# Shaping a minibinder against a bacterial DNA repair methyltransferase

The starting design is a 75-residue minibinder that lays two helices against the methylated-DNA--protein-cysteine methyltransferase of a Bdellovibrionales bacterium. All structures and binding effects described here are computed, not measured.

Target sequence: MKYKSNILQTPIGKISVYASEEGVREIRFHNHKKEVLTSLHQEALAQLEEYFRGRRQVFELPLSIKGTDFQVRVWDCLRGLGFGETTNYGSIAHSVGSPRASRAVGNAVGRNPLPIVIPCHRVLHAGGGIGGFSGGLSKKRWLLNHETFRSPISRPGAISLVSVGI

Starting binder: DDDPYLSYSEQIEELTNIIRSFEENRAEIRRQLAELPPGETVERADLERKLRNVTRFIRETTAELNAVKRKRAAQ

Predicted starting complex, target first:
């Protein structure tokens, strides 16, 4: 077993992974608690390390998350966003069948239990504002920069990030 | 049971490391620009955009770092 702790050192600080037999259930940027490692922890930690090293763009992990029906629809929509791809809160609201619910989408995005793996950092304001992030804006900037630095030169259909500096 | 949020010293360390990461990326973008052939207009524009983005991120994150340092000094 490669990892001795569910807490991983990354370029954006410590992150911790929590998992049950059903799947990965939480990732935290703070309030780290140690837990007994399983083979699923080993896999999740390995995939996160590969992501931070620029060797992984897609996560392939069983997830065990709980939320309202609306939250789950929003998080499922986020899982469809590709590496280096961005969208806005209004587009997600439209996709989940509630086109006037951009504020509620923002709340659901902010309550994402699995940041990075469920890519809430890829959601921006339509006017170009960066939006929120549970780990703070420095981490969101890092994740966005990390993905755009490694993305192809042109991305058809991608929204402009000029107003947030991306 | 759990500790609360990060201490100011932990926040300062994280922000410093993030800024260092951005500075490394900026240096790499500058190297790529210096090596880019003159006829590569699309790639040059993309690298220049990336350079502007990372430079802005350095300024914004440095402002956050300085704000946390002020909060620590005031306690």
């Amino acid at each position: 077993m490669k990892y001795k702790s569910n807490i991983l050192q990354t370029p954006i600080g410590k992150i911790s992974v929590y998992a049950s037999e059903e799947g990965v259930r939480e990732i935290r940027f703070h309030n780290h608690k140690k837990e007994v490692l399983t083979s699923l922890h080993q896999e999740a930690l390995a995939q996160l390390e590969e992501y931070f090293r620029g060797r992984r763009q897609v996560f392939e992990l069983p997830l065990s998350i709980k939320g309202t029906d609306f939250q789950v629809r929003v998080w499922d929509c986020l899982r469809g966003l590709g590496f280096g791809e961005t969208t806005n809160y209004g587009s997600i609201a439209h996709s989940v069948g509630s086109p006037r619910a951009s504020r509620a989408v923002g709340n659901a995005v902010g309550r994402n239990p699995l940041p990075i793996v469920i890519p809430c950092h890829r959601v921006l304001h339509a006017g170009g504002g960066i939006g929120g992030f549970s780990g703070g804006l420095s981490k969101k900037r890092w994740l966005l920069n990390h993905e755009t630095f490694r993305s192809p030169i042109s991305r058809p259909g991608a929204i402009s990030l000029v107003s947030v500096g991306i | 049971d759990d500790d609360p949020y990060l201490s100011y010293s932990e926040q300062i360390e994280e922000l410093t490391n993030i800024i260092r990461s951005f500075e490394e990326n900026r240096a790499e973008i500058r190297r790529q620009l210096a090596e880019l052939p003159p006829g590569e207009t699309v790639e040059r524009a993309d690298l220049e955009r990336k350079l502007r983005n990372v430079t802005r991120f350095i300024r914004e994150t440095t402002a956050e770092l300085n704000a946390v340092k002020r909060k620590r000094a005031a306690q």

Both binder helices meet the target helix that carries R141, W142, N145 and F149. Binder helix 1 also reaches the target loop around I12, while helix 2 runs alongside the target's C-terminal stretch. Each step mutates the running best and is compared with it. Mutations always refer to the binder.

## The two helices and their surroundings

Q: Step 1 is F57L, on helix 2, where the phenylalanine rests against target R141 and N145. Can leucine stand in?

A: The design ranks lower. Leucine reaches the same residues, but binder F22, T61 and E64 lose contacts with R141. The broad ring may support this patch better than a smaller, branched side chain.

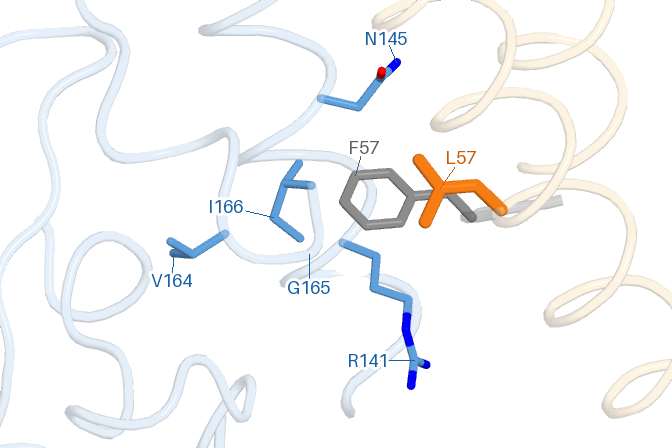
F57L beside target R141 and N145, with the old side chain gray, the new one orange and target residues blue. Only one of the repeated predictions is pictured each time, with dashes for its possible hydrogen bonds; a bond that most other predictions lack is treated as absent in the text.

Q: Step 2 pairs R56A with E64Y on helix 2. R56 grazes target V164 and G165, and E64 forms a salt bridge with target R141. What follows?

A: Predicted affinity decreases sharply, and the binder settles in a different position. A56 has no lasting contact, and Y64 only brushes target S138. Tyrosine may be too bulky to partner R141, though either mutation could be responsible.

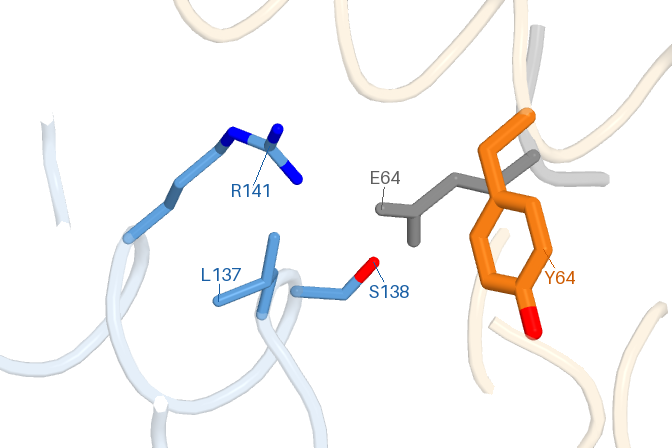
E64Y near target L137, S138 and R141.

Q: Step 3 makes R26Q on helix 1, where the arginine has no regular target partner. Does it matter?

A: The ranking hardly moves. Glutamine also stays clear of the target, which probably explains the tolerance.

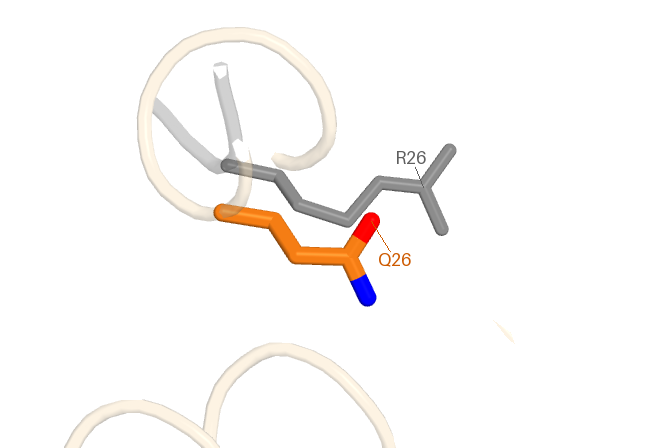
R26Q, with no target residue near enough to draw.

Q: Step 4 tries V54H, replacing a helix 2 valine that lightly touches target N145. How does histidine fare?

A: It is expected to hurt a great deal. H54 gains a hydrogen bond to N145, but binder T61 and E64 lose their bonds to target R141. The larger, polar ring may crowd a spot suited to a compact side chain.

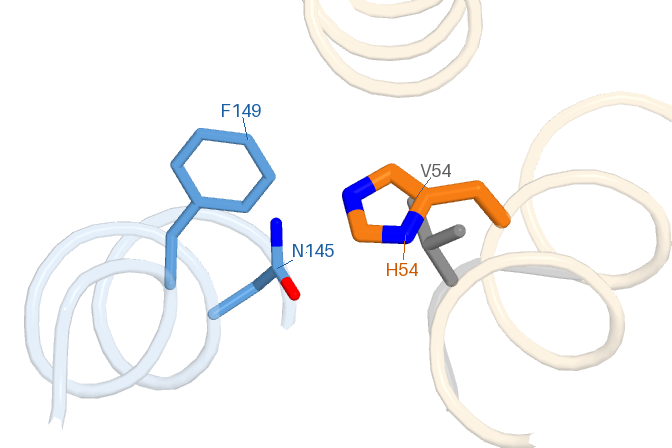
V54H beside target N145 and F149.

Q: Step 5 combines E14G and F57Q. E14, on helix 1, touches target G13 and pairs with K139, while F57 lies against target R141 and N145. What is the result?

A: The design ranks far lower, and its placement is too uncertain to read contacts from. Glycine may destabilize the helix and glutamine gives up the aromatic surface, but their effects cannot be separated.

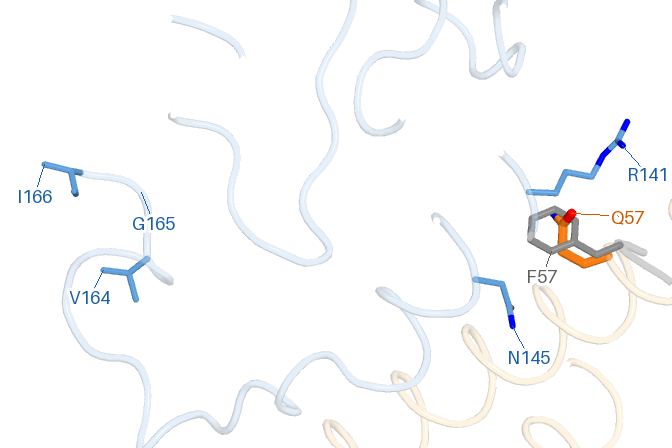
F57Q with target R141, N145 and V164 to I166.

Q: Step 6 makes E14L and E64Q, replacing the glutamates that form salt bridges with target K139 and R141, respectively. How does that go?

A: Predicted affinity increases, and this becomes the running best. L14 nestles against target I12, while Q64 hydrogen-bonds to R141. Elsewhere, binder R49 gains a hydrogen bond to target S154. A hydrophobic partner plausibly suits I12, and an amide still serves R141, but neither mutation is tested alone.

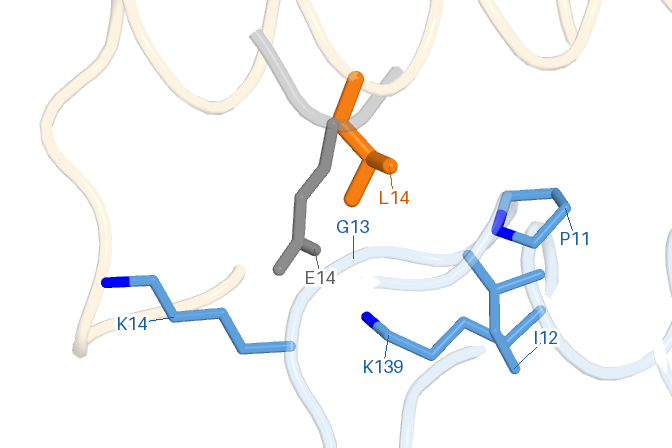
E14L near target I12, G13 and K139.

## The flanks of the interface

Q: Step 7 is Y5Q, in the binder's N-terminal loop, where tyrosine leans on target H30 and N31. Is the ring needed?

A: Apparently not, as the design ranks about level. Glutamine only skims those residues, suggesting that this outlying contact contributes little.

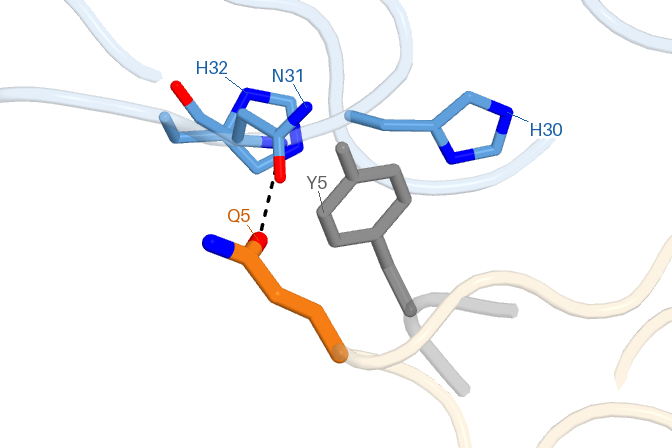
Y5Q beside target H30, N31 and H32.

Q: Step 8 shortens a helix 1 residue that touches target F149. What does I29V do?

A: Predicted affinity is essentially unchanged. Valine still meets F149, so a smaller hydrophobic group seems sufficient.

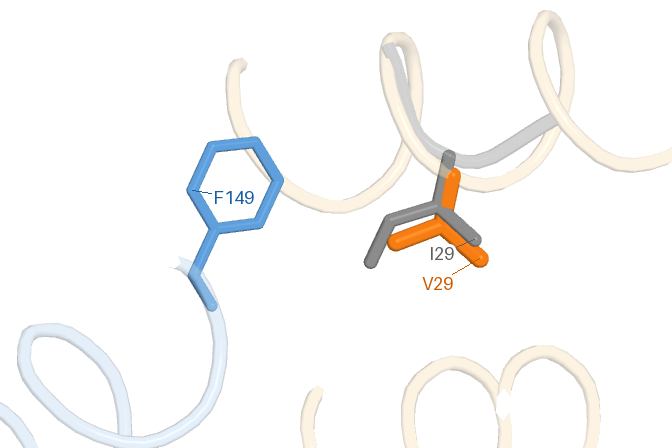
I29V next to target F149.

Q: Step 9, R49E, reverses the charge of the helix 2 residue that hydrogen-bonds to target S154. What happens?

A: It is expected neither to help nor to hurt. Glutamate finds no lasting partner, so the bond to S154 looks dispensable.

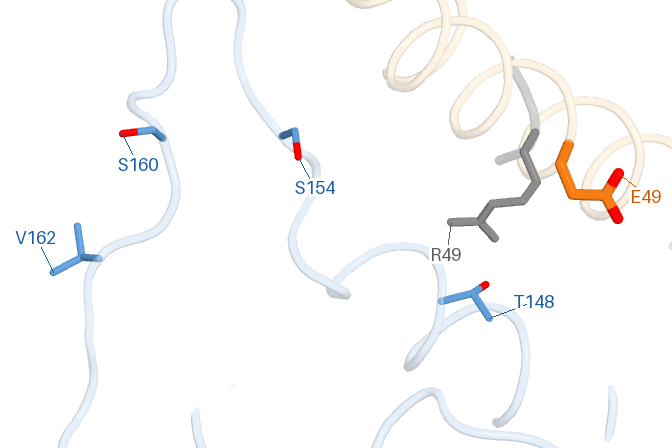
R49E near target T148, S154 and V162.

Q: Step 10 joins D1Y and L14H. The N-terminal D1 grazes target L137, and L14 sits against target I12. How does the pair rank?

A: It ranks lower. Y1 stays off the target, while H14 keeps the I12 contact and adds a hydrogen bond to target S138. Binder I18 loses touch with S138. Histidine may be too polar here, although D1Y could share the blame.

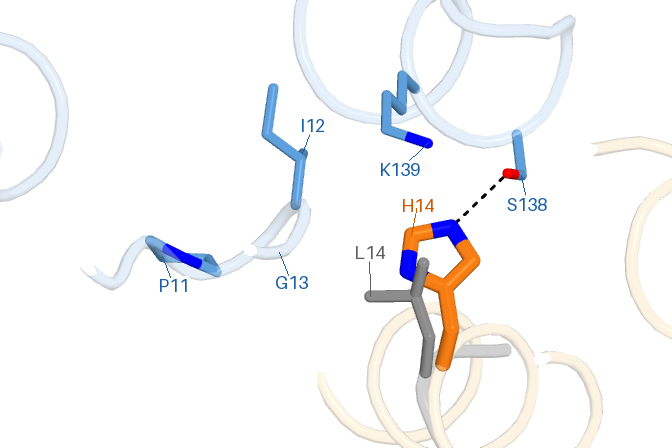
L14H among target I12, S138 and K139.

Q: Step 11 tries V42F on helix 2, where valine just reaches target I153. What comes of a larger side chain?

A: The ranking stays much the same. F42 meets target P156, and binder E43 forms a salt bridge with target R155. Contacts with this outer loop may simply count for little.

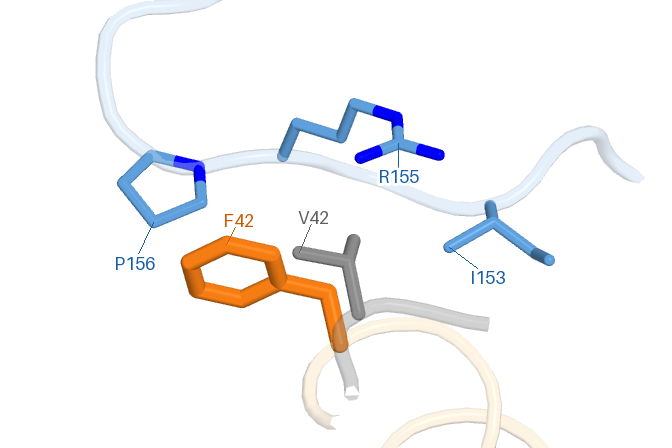
V42F near target I153, R155 and P156.

## Around the target helix and C-terminal stretch

Q: Step 12 makes N25H, at a helix 1 position that rests against target F149. What changes?

A: Predicted affinity holds about steady. Histidine keeps that contact and adds a hydrogen bond to target N145. The contacts do not explain why this brings no gain.

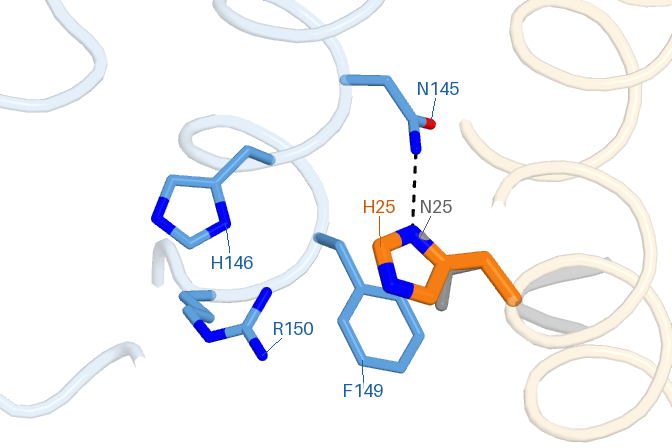
N25H beside target N145 and F149.

Q: Step 13 combines R49E and F57M. R49 bonds to target S154, and F57 now covers target R141, L144 and N145. How do they do together?

A: The pair is expected to hurt. E49 again lacks a partner, and M57 keeps R141 and N145 but misses L144. Since R49E alone is neutral, F57M is the likely cause: a flexible chain probably fills this space less well than a ring.

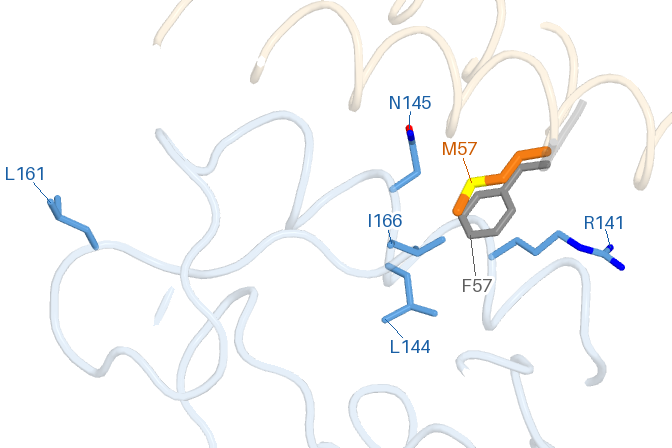
F57M with target R141, L144, N145 and L161.

Q: Step 14 makes L14F and F57I, changing the residues that meet target I12 and the target patch of R141, L144 and N145. What is the effect?

A: The design ranks much lower, and no reliable binding arrangement emerges. Losing F57 fits the earlier setbacks at that position, but phenylalanine could also be too large at 14.

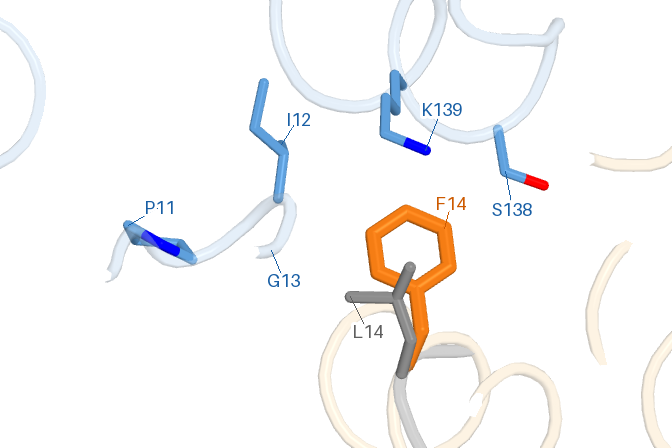
L14F near target I12, S138 and K139.

Q: Step 15 is N53I on helix 2, where asparagine makes only glancing contact with target T148, L161 and V162. How does isoleucine do?

A: The design ranks higher and becomes the running best. I53 fits against L161, and neighboring binder V54 settles against target N145. A nonpolar side chain probably complements this largely hydrophobic patch better than an amide.

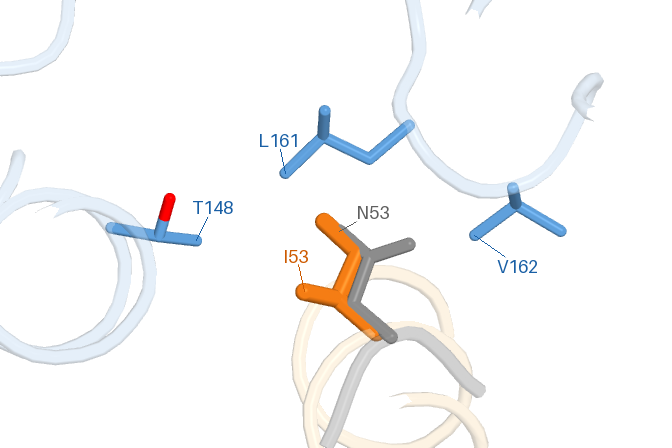
N53I beside target T148, L161 and V162.

Q: Step 16, Q64N, shortens the amide that hydrogen-bonds to target R141. Does length matter?

A: Predicted affinity barely changes. N64 bonds to target S138 instead, and binder T61 loses its hydrogen bond to R141. This site seems to accept either amide, with either partner.

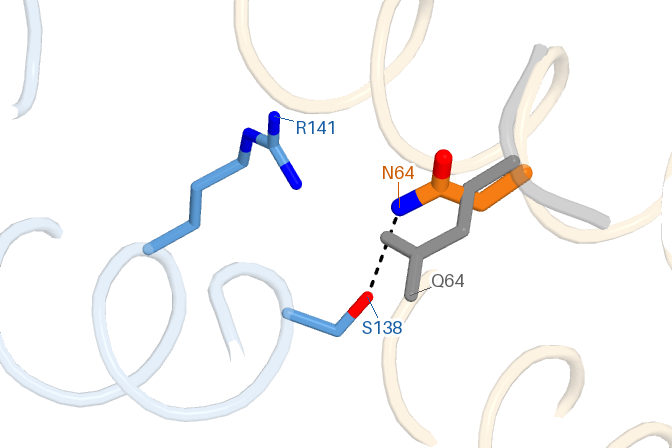
Q64N near target S138 and R141.

Q: Step 17 makes D46E on helix 2, where aspartate lies against target I153. What does extra length do?

A: The ranking is about the same. Glutamate keeps both the charge and the I153 contact, so the target probably sees little difference.

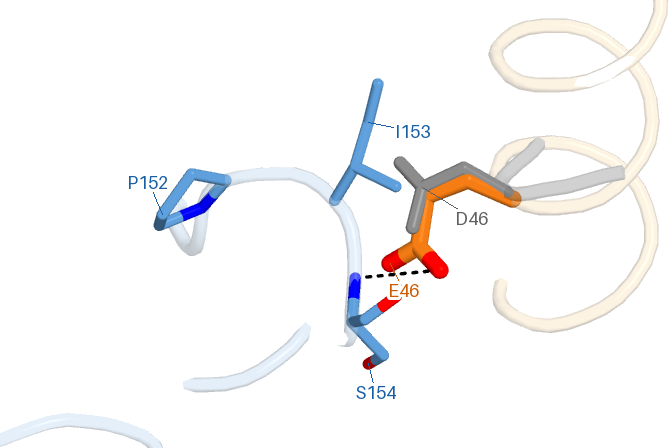
D46E beside target P152, I153 and S154.

## What the target wants

The best design overall carries E14L, N53I and E64Q. It ranks far higher than the start, and its interface is predicted with confidence.

Final binder: DDDPYLSYSEQIELLTNIIRSFEENRAEIRRQLAELPPGETVERADLERKLRIVTRFIRETTAQLNAVKRKRAAQ

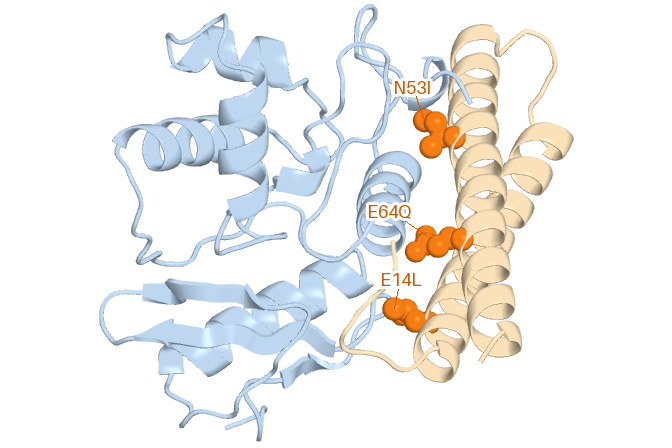
The final complex, with the target pale blue, the binder pale orange and side chains that differ from the start as orange spheres.

The predictions favor a hydrophobic center on helix 2: phenylalanine at 57 against target R141, L144, N145 and L161, isoleucine at 53 against L161, and compact valine at 54. They also favor leucine at 14 beside target I12 together with an amide at 64, a pairing whose individual contributions remain unknown.

Binder I18, S21 and F22 meet target W142, and binder E60 and T61 engage target R141. These positions are never mutated, so only their modelled contacts argue for keeping them. Binder positions 5, 25, 26, 29, 42, 46 and 49 tolerate the substitutions tried, without clear benefit.

The predictions argue against replacing F57 or putting histidine at 54. Glycine, histidine or phenylalanine at 14, and tyrosine at 64, appear only in lower-ranking pairs and deserve caution. On this surface, they favor well-fitted nonpolar contact over simply adding hydrogen bonds.